# Mutating an antibody Fv against an Enterococcus leucine-rich repeat protein

The target is a leucine-rich repeat domain-containing protein from Enterococcus, possibly just one domain of it.

Target sequence: MNTELENILTSEIDPLVSTFITRVVEPENQTAIQIKDRNLERCLKEHFGLSENEPITDKHMESLIVLDVSNQEIADLSGMEHAKNIENFRFNNNRVSDLSPLGELPNIKIIGADSNQISSLETLKDCPFT

Starting Fv, numbered sequentially along each chain: VH: QVQLQHSGGGLEQPGGSLRISCAASGFTIENYKMSWVRQAPGKGLQWVSTIIIPIDRIHYADSVRGRFTVSRDTSKNMVYLQMNSLRVEDTALYYCVKTDYEDSFWGQGTLVTVSS VL: DIQMTQSPATLSVSPGETVTLSCRASQSVNSYLAWYRHKAGQAPMILVSGFLTRQSGAPARFSGSGYGTEFTLTITSLQSEDFAVYYCLQYRGPLMTFGQGTKVEVK

Predicted structure:
């Protein structure tokens, strides 16, 4: 199996093996993440150097430790719940009202949320802050 | 404690190749940005390349694109810079840098000299 | 490409003085700006990064200020090790740019 699979990967490919090779050569287990706010999506793609046609994946989001998306007219933080390792997140001067995407993030140390439309910080009361 | 140990620097001819290495200790390179920065004699600091790990998104300065290749070996906690088609202007002290977080750590650098 | 311009190019000052170094970006870098001190024969030392937070190991006499396109580094009570070259670095997105440096030298 191993030797024949390697030979198939380096030589001619039939349809059945091509299907298997496509699944095998997929570089890592990545899941596309939907970022609903177009301005947040643009900022994230800029951060990673992605083109408009390239998806943001769970691995991209997991790699975020520090992110500043201030002054970007962002209204919806949906998708940020996938930033499982984020420590410092700044989104000052936006239009955010719902902080629920941040509520389960275990490593948050710094949040910059000034000049938004937030009426309650209750979502964040159980977050680990310093 | 975080340390970045360089190796592989030396003298090469124009058009030659050289591979320099950076061994990390005190952290695993998984989930970090790792960068190469250089300083030519008498010049300022110049960014060369960055690899975003684990997604392996790699970016190069225009001056080295197509000639230099960054790679990593996570099992050895190593980052590499393969330098091909070397030019005299590539002569510099090369630093490996951990740059993704509130802290930034630099190695002592390794000297690459390109001359006829 | 984001261009980083530092001023002044050279600053001649006496020990114990307070100085302010400037860095301007050609377009906004938000808070993705770092300051480095580089003494000859040593690796560059980060002083301030990210949200203009002084880095661990950096002396308390260093402080950063700014957002977007205009940034400053203030050094109070200059010490002998502070006579060096200072660089700002933008790291918004994957492409990074150093400023050309400001040399701080003894008067």
């Amino acid at each position: 199996m191993n030797t024949e699979l390697e030979n198939i990967l380096t030589s001619e490919i039939d349809p059945l093996v091509s299907t298997f090779i496509t699944r095998v050569v997929e570089p890592e287990n990545q899941t596309a993440i939907q970022i609903k706010d177009r301005n947040l999506e643009r900022c994230l793609k800029e951060h990673f150097g992605l083109s408009e046609n390239e998806p943001i994946t769970d691995k991209h989001m997991e790699s975020l430790i520090v992110l500043d998306v201030s002054n970007q007219e962002i209204a919806d933080l949906s998708g940020m719940e996938h930033a499982k390792n984020i420590e410092n997140f700044r989104f000052n001067n936006n239009r955010v009202s719902d902080l629920s995407p941040l509520g389960e993030l275990p490593n948050i140390k710094i949040i910059g949320a000034d000049s938004n439309q937030i009426s309650s910080l209750e979502t964040l009361k159980d977050c680990p802050f310093t | 404690q975080v340390q970045l140990q360089h190796s592989g620097g030396g003298l090469e001819q124009p058009g030659g190749s050289l591979r320099i290495s950076c061994a990390a200790s005190g952290f695993t390179i998984e989930n970090y940005k790792m960068s190469w920065v250089r300083q030519a004699p008498g010049k300022g600091l110049q960014w060369v390349s960055t690899i975003i790990i684990p997604i392996d998104r790699i970016h190069y300065a225009d001056s080295v694109r197509g000639r230099f290749t960054v790679s990593r070996d996570t099992s050895k906690n190593m980052v590499y810079l393969q330098m091909n088609s070397l030019r005299v202007e590539d002569t510099a002290l090369y630093y490996c840098v951990k740059t993704d977080y509130e802290d930034s750590f630099w190695g002592q650098g390794t000297l690459v000299t390109v001359s006829s | 490409d984001i261009q980083m311009t530092q001023s002044p190019a050279t600053l001649s000052v006496s020990p114990g003085e307070t100085v302010t170094l400037s860095c301007r970006a050609s377009q906004s870098v938000n808070s993705y700006l770092a300051w480095y001190r580089h003494k000859a024969g040593q690796a560059p030392m980060i002083l301030v990064s990210g949200f203009l937070t002084r880095q661990s190991g950096a002396p308390a006499r260093f402080s950063g200020s700014g957002y977007g396109t205009e940034f400053t580094l203030t050094i109070t009570s200059l010490q002998s090790e502070d006579f060096a070259v200072y660089y700002c670095l933008q790291y918004r997105g994957p492409l990074m740019t150093f400023g050309q440096g400001t040399k701080v030298e003894v008067k």

Every structure and binding effect described here is computed rather than measured.

Mutant 1 is heavy-chain Glu102Tyr, in CDR-H3, where the glutamate hydrogen-bonds to target Asn88. Predicted binding is much stronger, and this becomes the best design so far. The tyrosine lies against target Val66, Asp68 and Arg90 and hydrogen-bonds to Asp68. Its ring probably covers this surface better, while also removing a negative charge near Asp68. The Fv shifts, bringing heavy-chain Asn31 to target Ile65 and heavy-chain Lys33 to target His47, at the cost of some light-chain contacts.

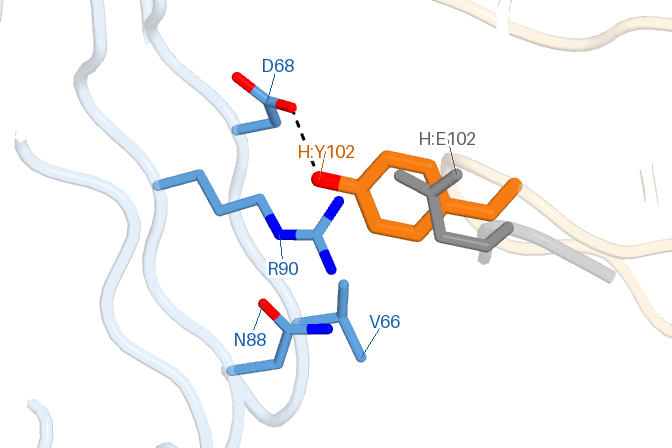
Heavy-chain Glu102Tyr, with the old binder laid onto the new pose, the old side chain gray, the new one orange, and target Val66, Asp68, Asn88 and Arg90 blue. Only one of the repeated predictions is pictured each time, with dashes for its possible hydrogen bonds; the text goes by what most predictions agree on, which may be fewer bonds.

Mutant 2 changes the neighboring residue with heavy-chain Tyr101Trp. The tyrosine touches target His47, Val66, Leu67 and Asp68 and hydrogen-bonds to His47. Predicted affinity falls sharply, so the tyrosine stays. Tryptophan rests on His47, Ile65 and Val66 without that bond, and the Fv moves, losing hydrogen bonds elsewhere in both chains. The larger ring may not fit where the tyrosine does.

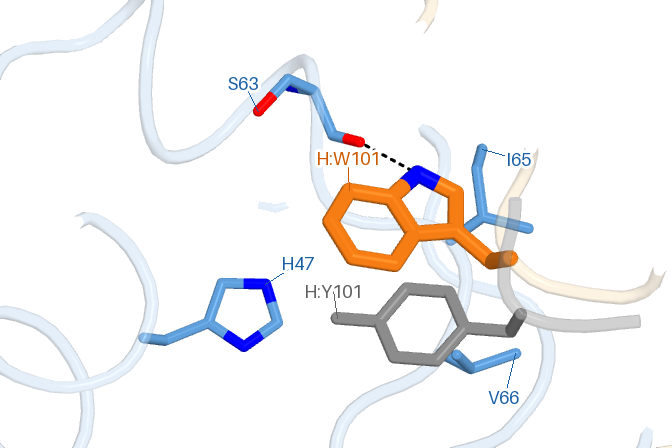
Heavy-chain Tyr101Trp beside target His47, Ser63, Ile65 and Val66, with the old binder laid onto the new pose.

Mutant 3 is heavy-chain His59Tyr + light-chain Phe51Leu. The histidine, in CDR-H2, touches target Gly49, and the phenylalanine, in CDR-L2, touches target Asp68 and Ser70. The modelled interaction gets weaker, and neither mutation is kept. Tyr59 adds hydrogen bonds to the backbone of target Phe48 and Gly49, but Leu51 makes no lasting contact. Losing the aromatic ring could outweigh the new bonds, although the two effects cannot be separated.

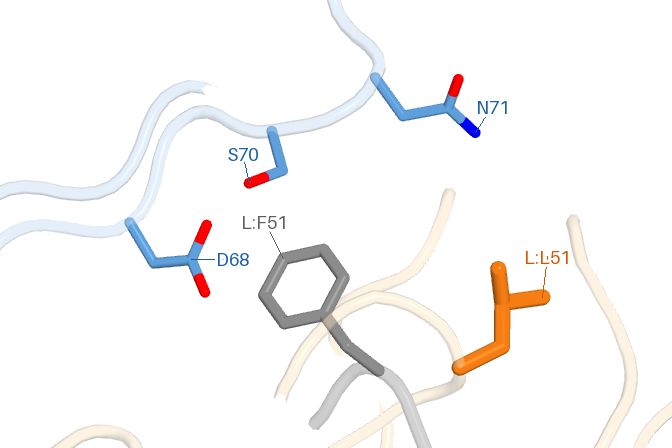
Light-chain Phe51Leu with target Asp68, Ser70 and Asn71.

Mutant 4 is light-chain Arg92Trp, in CDR-L3. The arginine forms a salt bridge with target Glu46 but also sits near the positive charge of target Arg42. This mutant is expected to be a stronger binder and becomes the best design so far. Tryptophan packs against target Cys43, Glu46, His47 and Leu67, hydrogen-bonds to Glu46, and bonds to His47 through its backbone. Broader packing and relief of repulsion probably repay the lost salt bridge. The pose shifts again: heavy-chain Asn31 and Lys33 give up their new contacts, heavy-chain Tyr102 bonds to target Asn88, and light-chain Asn30 and Ser31 bond to target Asp68.

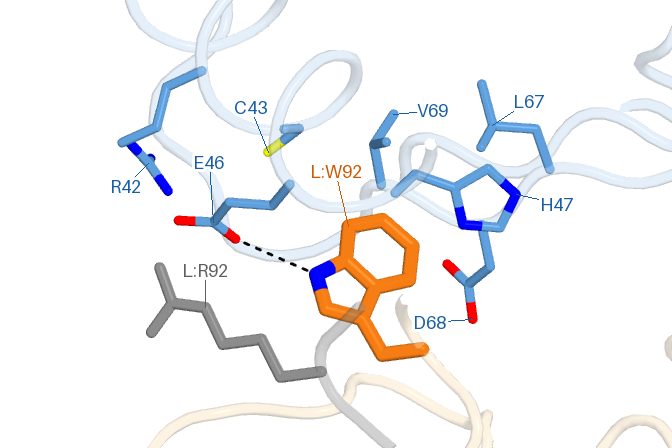
Light-chain Arg92Trp among target Arg42, Cys43, Glu46, His47, Leu67, Asp68 and Val69.

Mutant 5, light-chain Phe51Tyr, adds a hydroxyl to a ring that now touches target Asp68 and Arg90. Predicted binding is essentially unchanged, and phenylalanine is retained. The tyrosine still meets Arg90, though no longer Asp68, and forms no hydrogen bond. The ring seems to be the useful part, with the hydroxyl adding little.

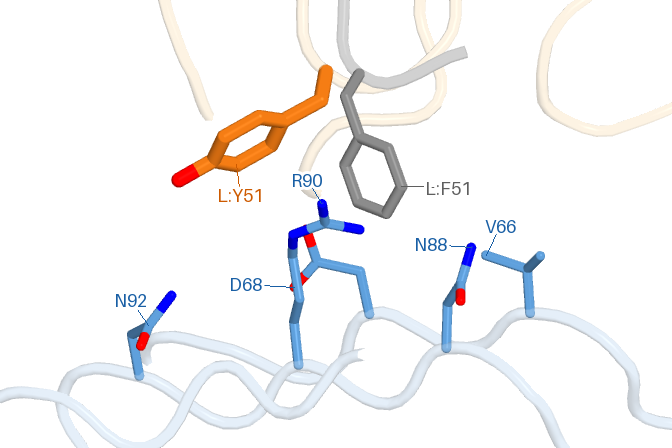
Light-chain Phe51Tyr near target Val66, Asp68, Asn88, Arg90 and Asn92.

Mutant 6 is heavy-chain Ile55Asn + light-chain Ser31Arg. The isoleucine, in CDR-H2, leans on target Lys59 and His60, while the serine, in CDR-L1, hydrogen-bonds to target Asp68. Predicted binding is far weaker, and both mutations are dropped. The Fv cannot be placed reliably, so its new contacts are unknown. Asparagine may be too polar to replace the isoleucine's packing, or arginine too long for the serine's space, despite a charge that complements Asp68.

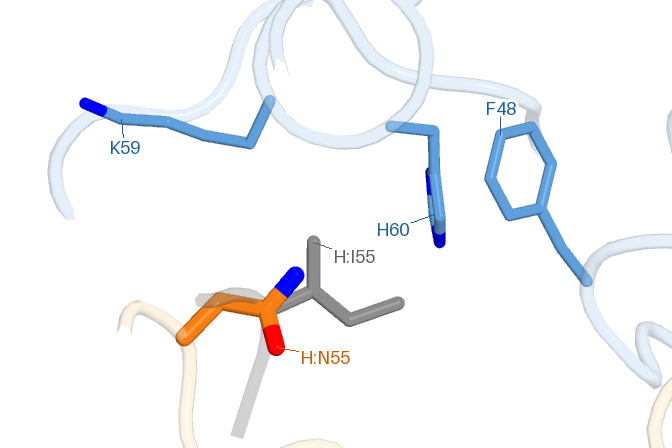
Heavy-chain Ile55Asn with target Phe48, Lys59 and His60, the mutant laid onto the earlier design's pose.

Mutant 7 combines light-chain Ser31Val + Pro94Arg. Ser31 bonds to target Asp68, and the proline, in CDR-L3, sits against target Phe48 and Gly49. The modelled interaction gets much weaker, so the pair is discarded. Again no trustworthy pose emerges. Valine lacks the serine's hydroxyl, and arginine replaces a compact, rigid residue with a long, charged one. Either could be responsible.

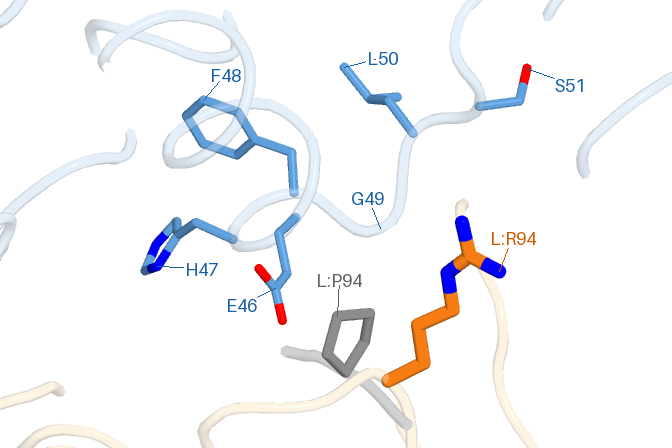
Light-chain Pro94Arg beside target Glu46, His47, Phe48, Gly49, Leu50 and Ser51.

Mutant 8 is heavy-chain Tyr101Lys + Tyr102Arg. Both tyrosines cover target Val66, and Tyr102 also bonds to target Asn88. Predicted affinity falls steeply, and the tyrosines remain. In a shifted pose, the lysine touches target Ile65 and the arginine finds no steady partner. Flexible, positive side chains are probably a poor match for a hydrophobic spot close to target Arg90.

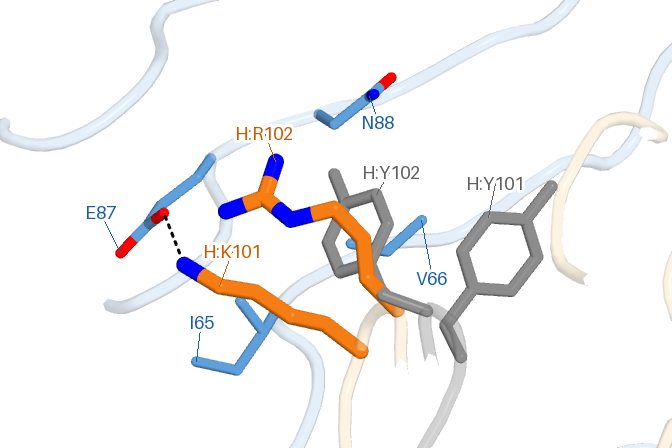
Heavy-chain Tyr101Lys + Tyr102Arg with target Ile65, Val66, Glu87 and Asn88.

Mutant 9 is light-chain Asn30Leu + Gln55Ala. The asparagine, in CDR-L1, hydrogen-bonds to target Gln72 and the backbone of target Asp68, while the glutamine, in CDR-L2, has no regular contact with the target. Predicted affinity rises, making this the best design so far. Leucine packs against Gln72, and alanine stays out of contact. Light-chain framework residue Tyr67 leaves Asp68 to bond with the backbone of target Ser70 and touch Asn71, and heavy-chain Pro54 meets target Ser63. Packing may serve better here than hydrogen bonds that compete with water, but an indirect effect of Ala55 is also possible.

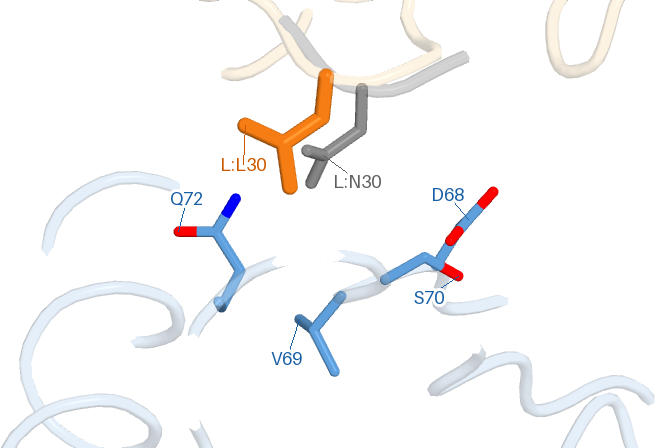
Light-chain Asn30Leu with target Asp68, Val69, Ser70 and Gln72.

Mutant 10 is light-chain Pro94Val alone, replacing the ring that rests on target Phe48 and Gly49. It is expected to be a much weaker binder and is set aside. Valine keeps the Phe48 contact but loses Gly49. That is a small change for so large an effect, which suggests that proline also holds the loop in shape.

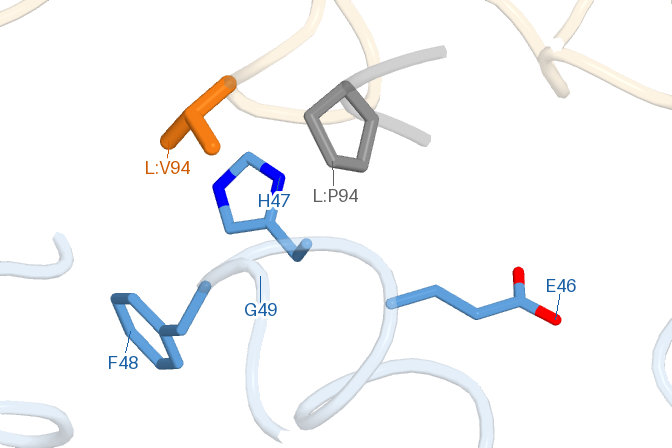
Light-chain Pro94Val next to target Glu46, His47, Phe48 and Gly49.

Mutant 11 is heavy-chain Tyr101Pro + light-chain Trp92Arg. The tyrosine touches target Val66, and the tryptophan spans target Cys43, Glu46 and His47. Predicted binding is much weaker, and neither mutation is carried forward. Proline touches target Ile65 and Val66, while arginine recovers the Glu46 salt bridge without the tryptophan's packing. Heavy-chain Tyr102 also loses its bond to target Asn88. The reversal at 92 fits mutant 4, though proline may also distort CDR-H3.

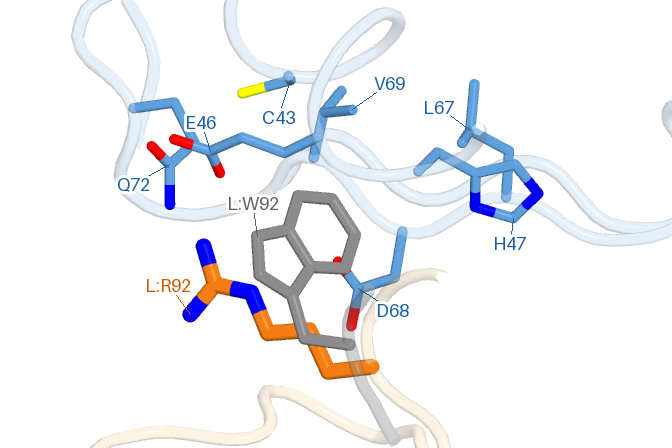
Light-chain Trp92Arg amid target Cys43, Glu46, His47, Leu67, Asp68, Val69 and Gln72.

Mutant 12, light-chain Pro94Thr, puts a small polar residue where proline meets target Phe48 and Gly49. Predicted affinity falls a long way, so proline stays. Like valine, threonine touches only Phe48. Since polar and nonpolar residues of similar shape fare alike, proline's ring and backbone constraint probably matter more than polarity.

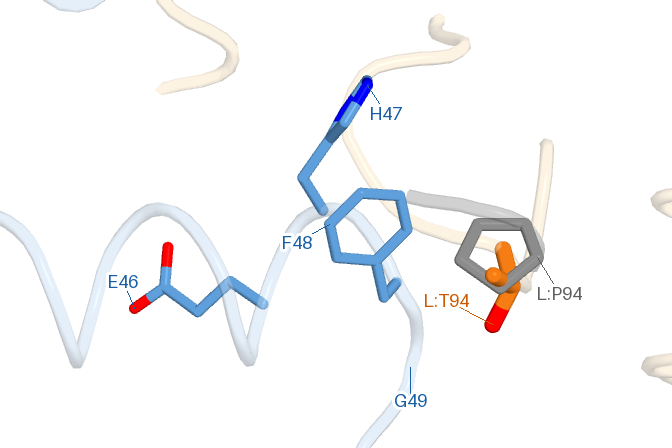
Light-chain Pro94Thr next to target Glu46, His47, Phe48 and Gly49.

Mutant 13 is light-chain Tyr32Glu + Trp92Tyr. Tyr32, in CDR-L1, lies against target His47 and Asp68 and bonds to the Asp68 backbone, while Trp92 covers target Cys43, Glu46 and His47. The modelled interaction gets far weaker, and the pair is rejected. The pose is too uncertain to read contacts from. Glutamate may be repelled by Asp68, and tyrosine offers less surface than tryptophan, but their shares of the loss are unknown.

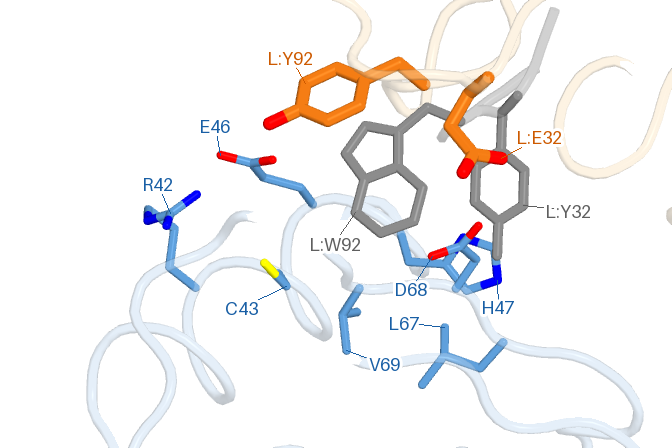
Light-chain Tyr32Glu + Trp92Tyr with target Arg42, Cys43, Glu46, His47, Leu67, Asp68 and Val69, the mutant laid onto the earlier design's pose.

Mutant 14 is light-chain Gly93Leu, in CDR-L3, where glycine only grazes target Glu46 and His47. Predicted affinity holds about level, and glycine is kept. Leucine rests against Glu46, so there appears to be room for a side chain but little to gain from this one.

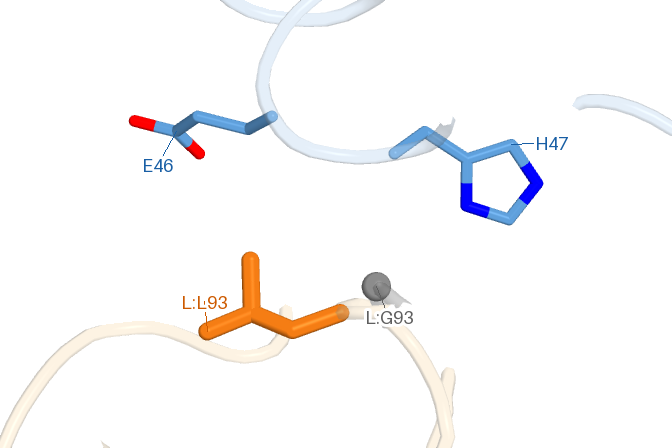
Light-chain Gly93Leu beside target Glu46 and His47.

The best design overall is mutant 9, carrying heavy-chain Glu102Tyr and light-chain Asn30Leu + Gln55Ala + Arg92Trp. It is predicted to bind much more strongly than the starting Fv, and its interface is modelled with confidence.

Final sequence: VH: QVQLQHSGGGLEQPGGSLRISCAASGFTIENYKMSWVRQAPGKGLQWVSTIIIPIDRIHYADSVRGRFTVSRDTSKNMVYLQMNSLRVEDTALYYCVKTDYYDSFWGQGTLVTVSS VL: DIQMTQSPATLSVSPGETVTLSCRASQSVLSYLAWYRHKAGQAPMILVSGFLTRASGAPARFSGSGYGTEFTLTITSLQSEDFAVYYCLQYWGPLMTFGQGTKVEVK

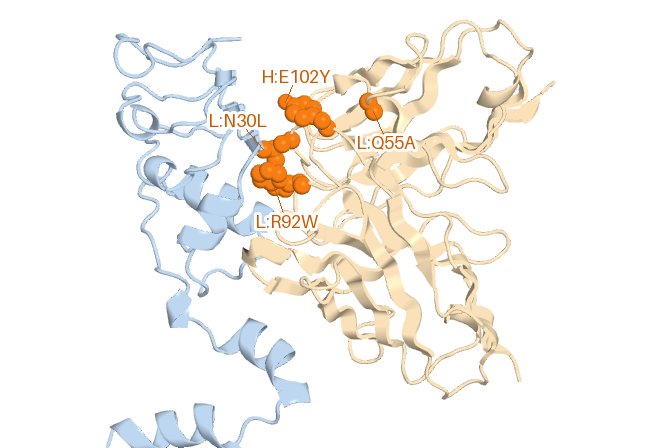
The final complex, with the target pale blue, the binder pale orange and the side chains that differ from the start as orange spheres.

Against this target, the predictions favor aromatic rings that pack while offering hydrogen bonds. Heavy-chain Tyr101 and Tyr102 cover target Val66, with Tyr102 bonding to Asn88 and Arg90, and light-chain Trp92 covers target Cys43, Glu46 and His47. Light-chain position 94 is best left as proline, against target Phe48 and Gly49, while light-chain position 51 accepts phenylalanine or tyrosine beside target Arg90.

With less certainty, because they change only in pairs, the predictions favor light-chain Ser31 and Tyr32 bonding to target Asp68, light-chain Leu30 on target Gln72, and hydrophobic heavy-chain Ile55 on target Lys59 and His60. Heavy-chain Asp56 and Arg57 form salt bridges with target Arg23 and Glu54, but their importance is untested. The predictions argue against charged replacements for the interface aromatics, tryptophan at heavy-chain 101, and valine or threonine at light-chain 94.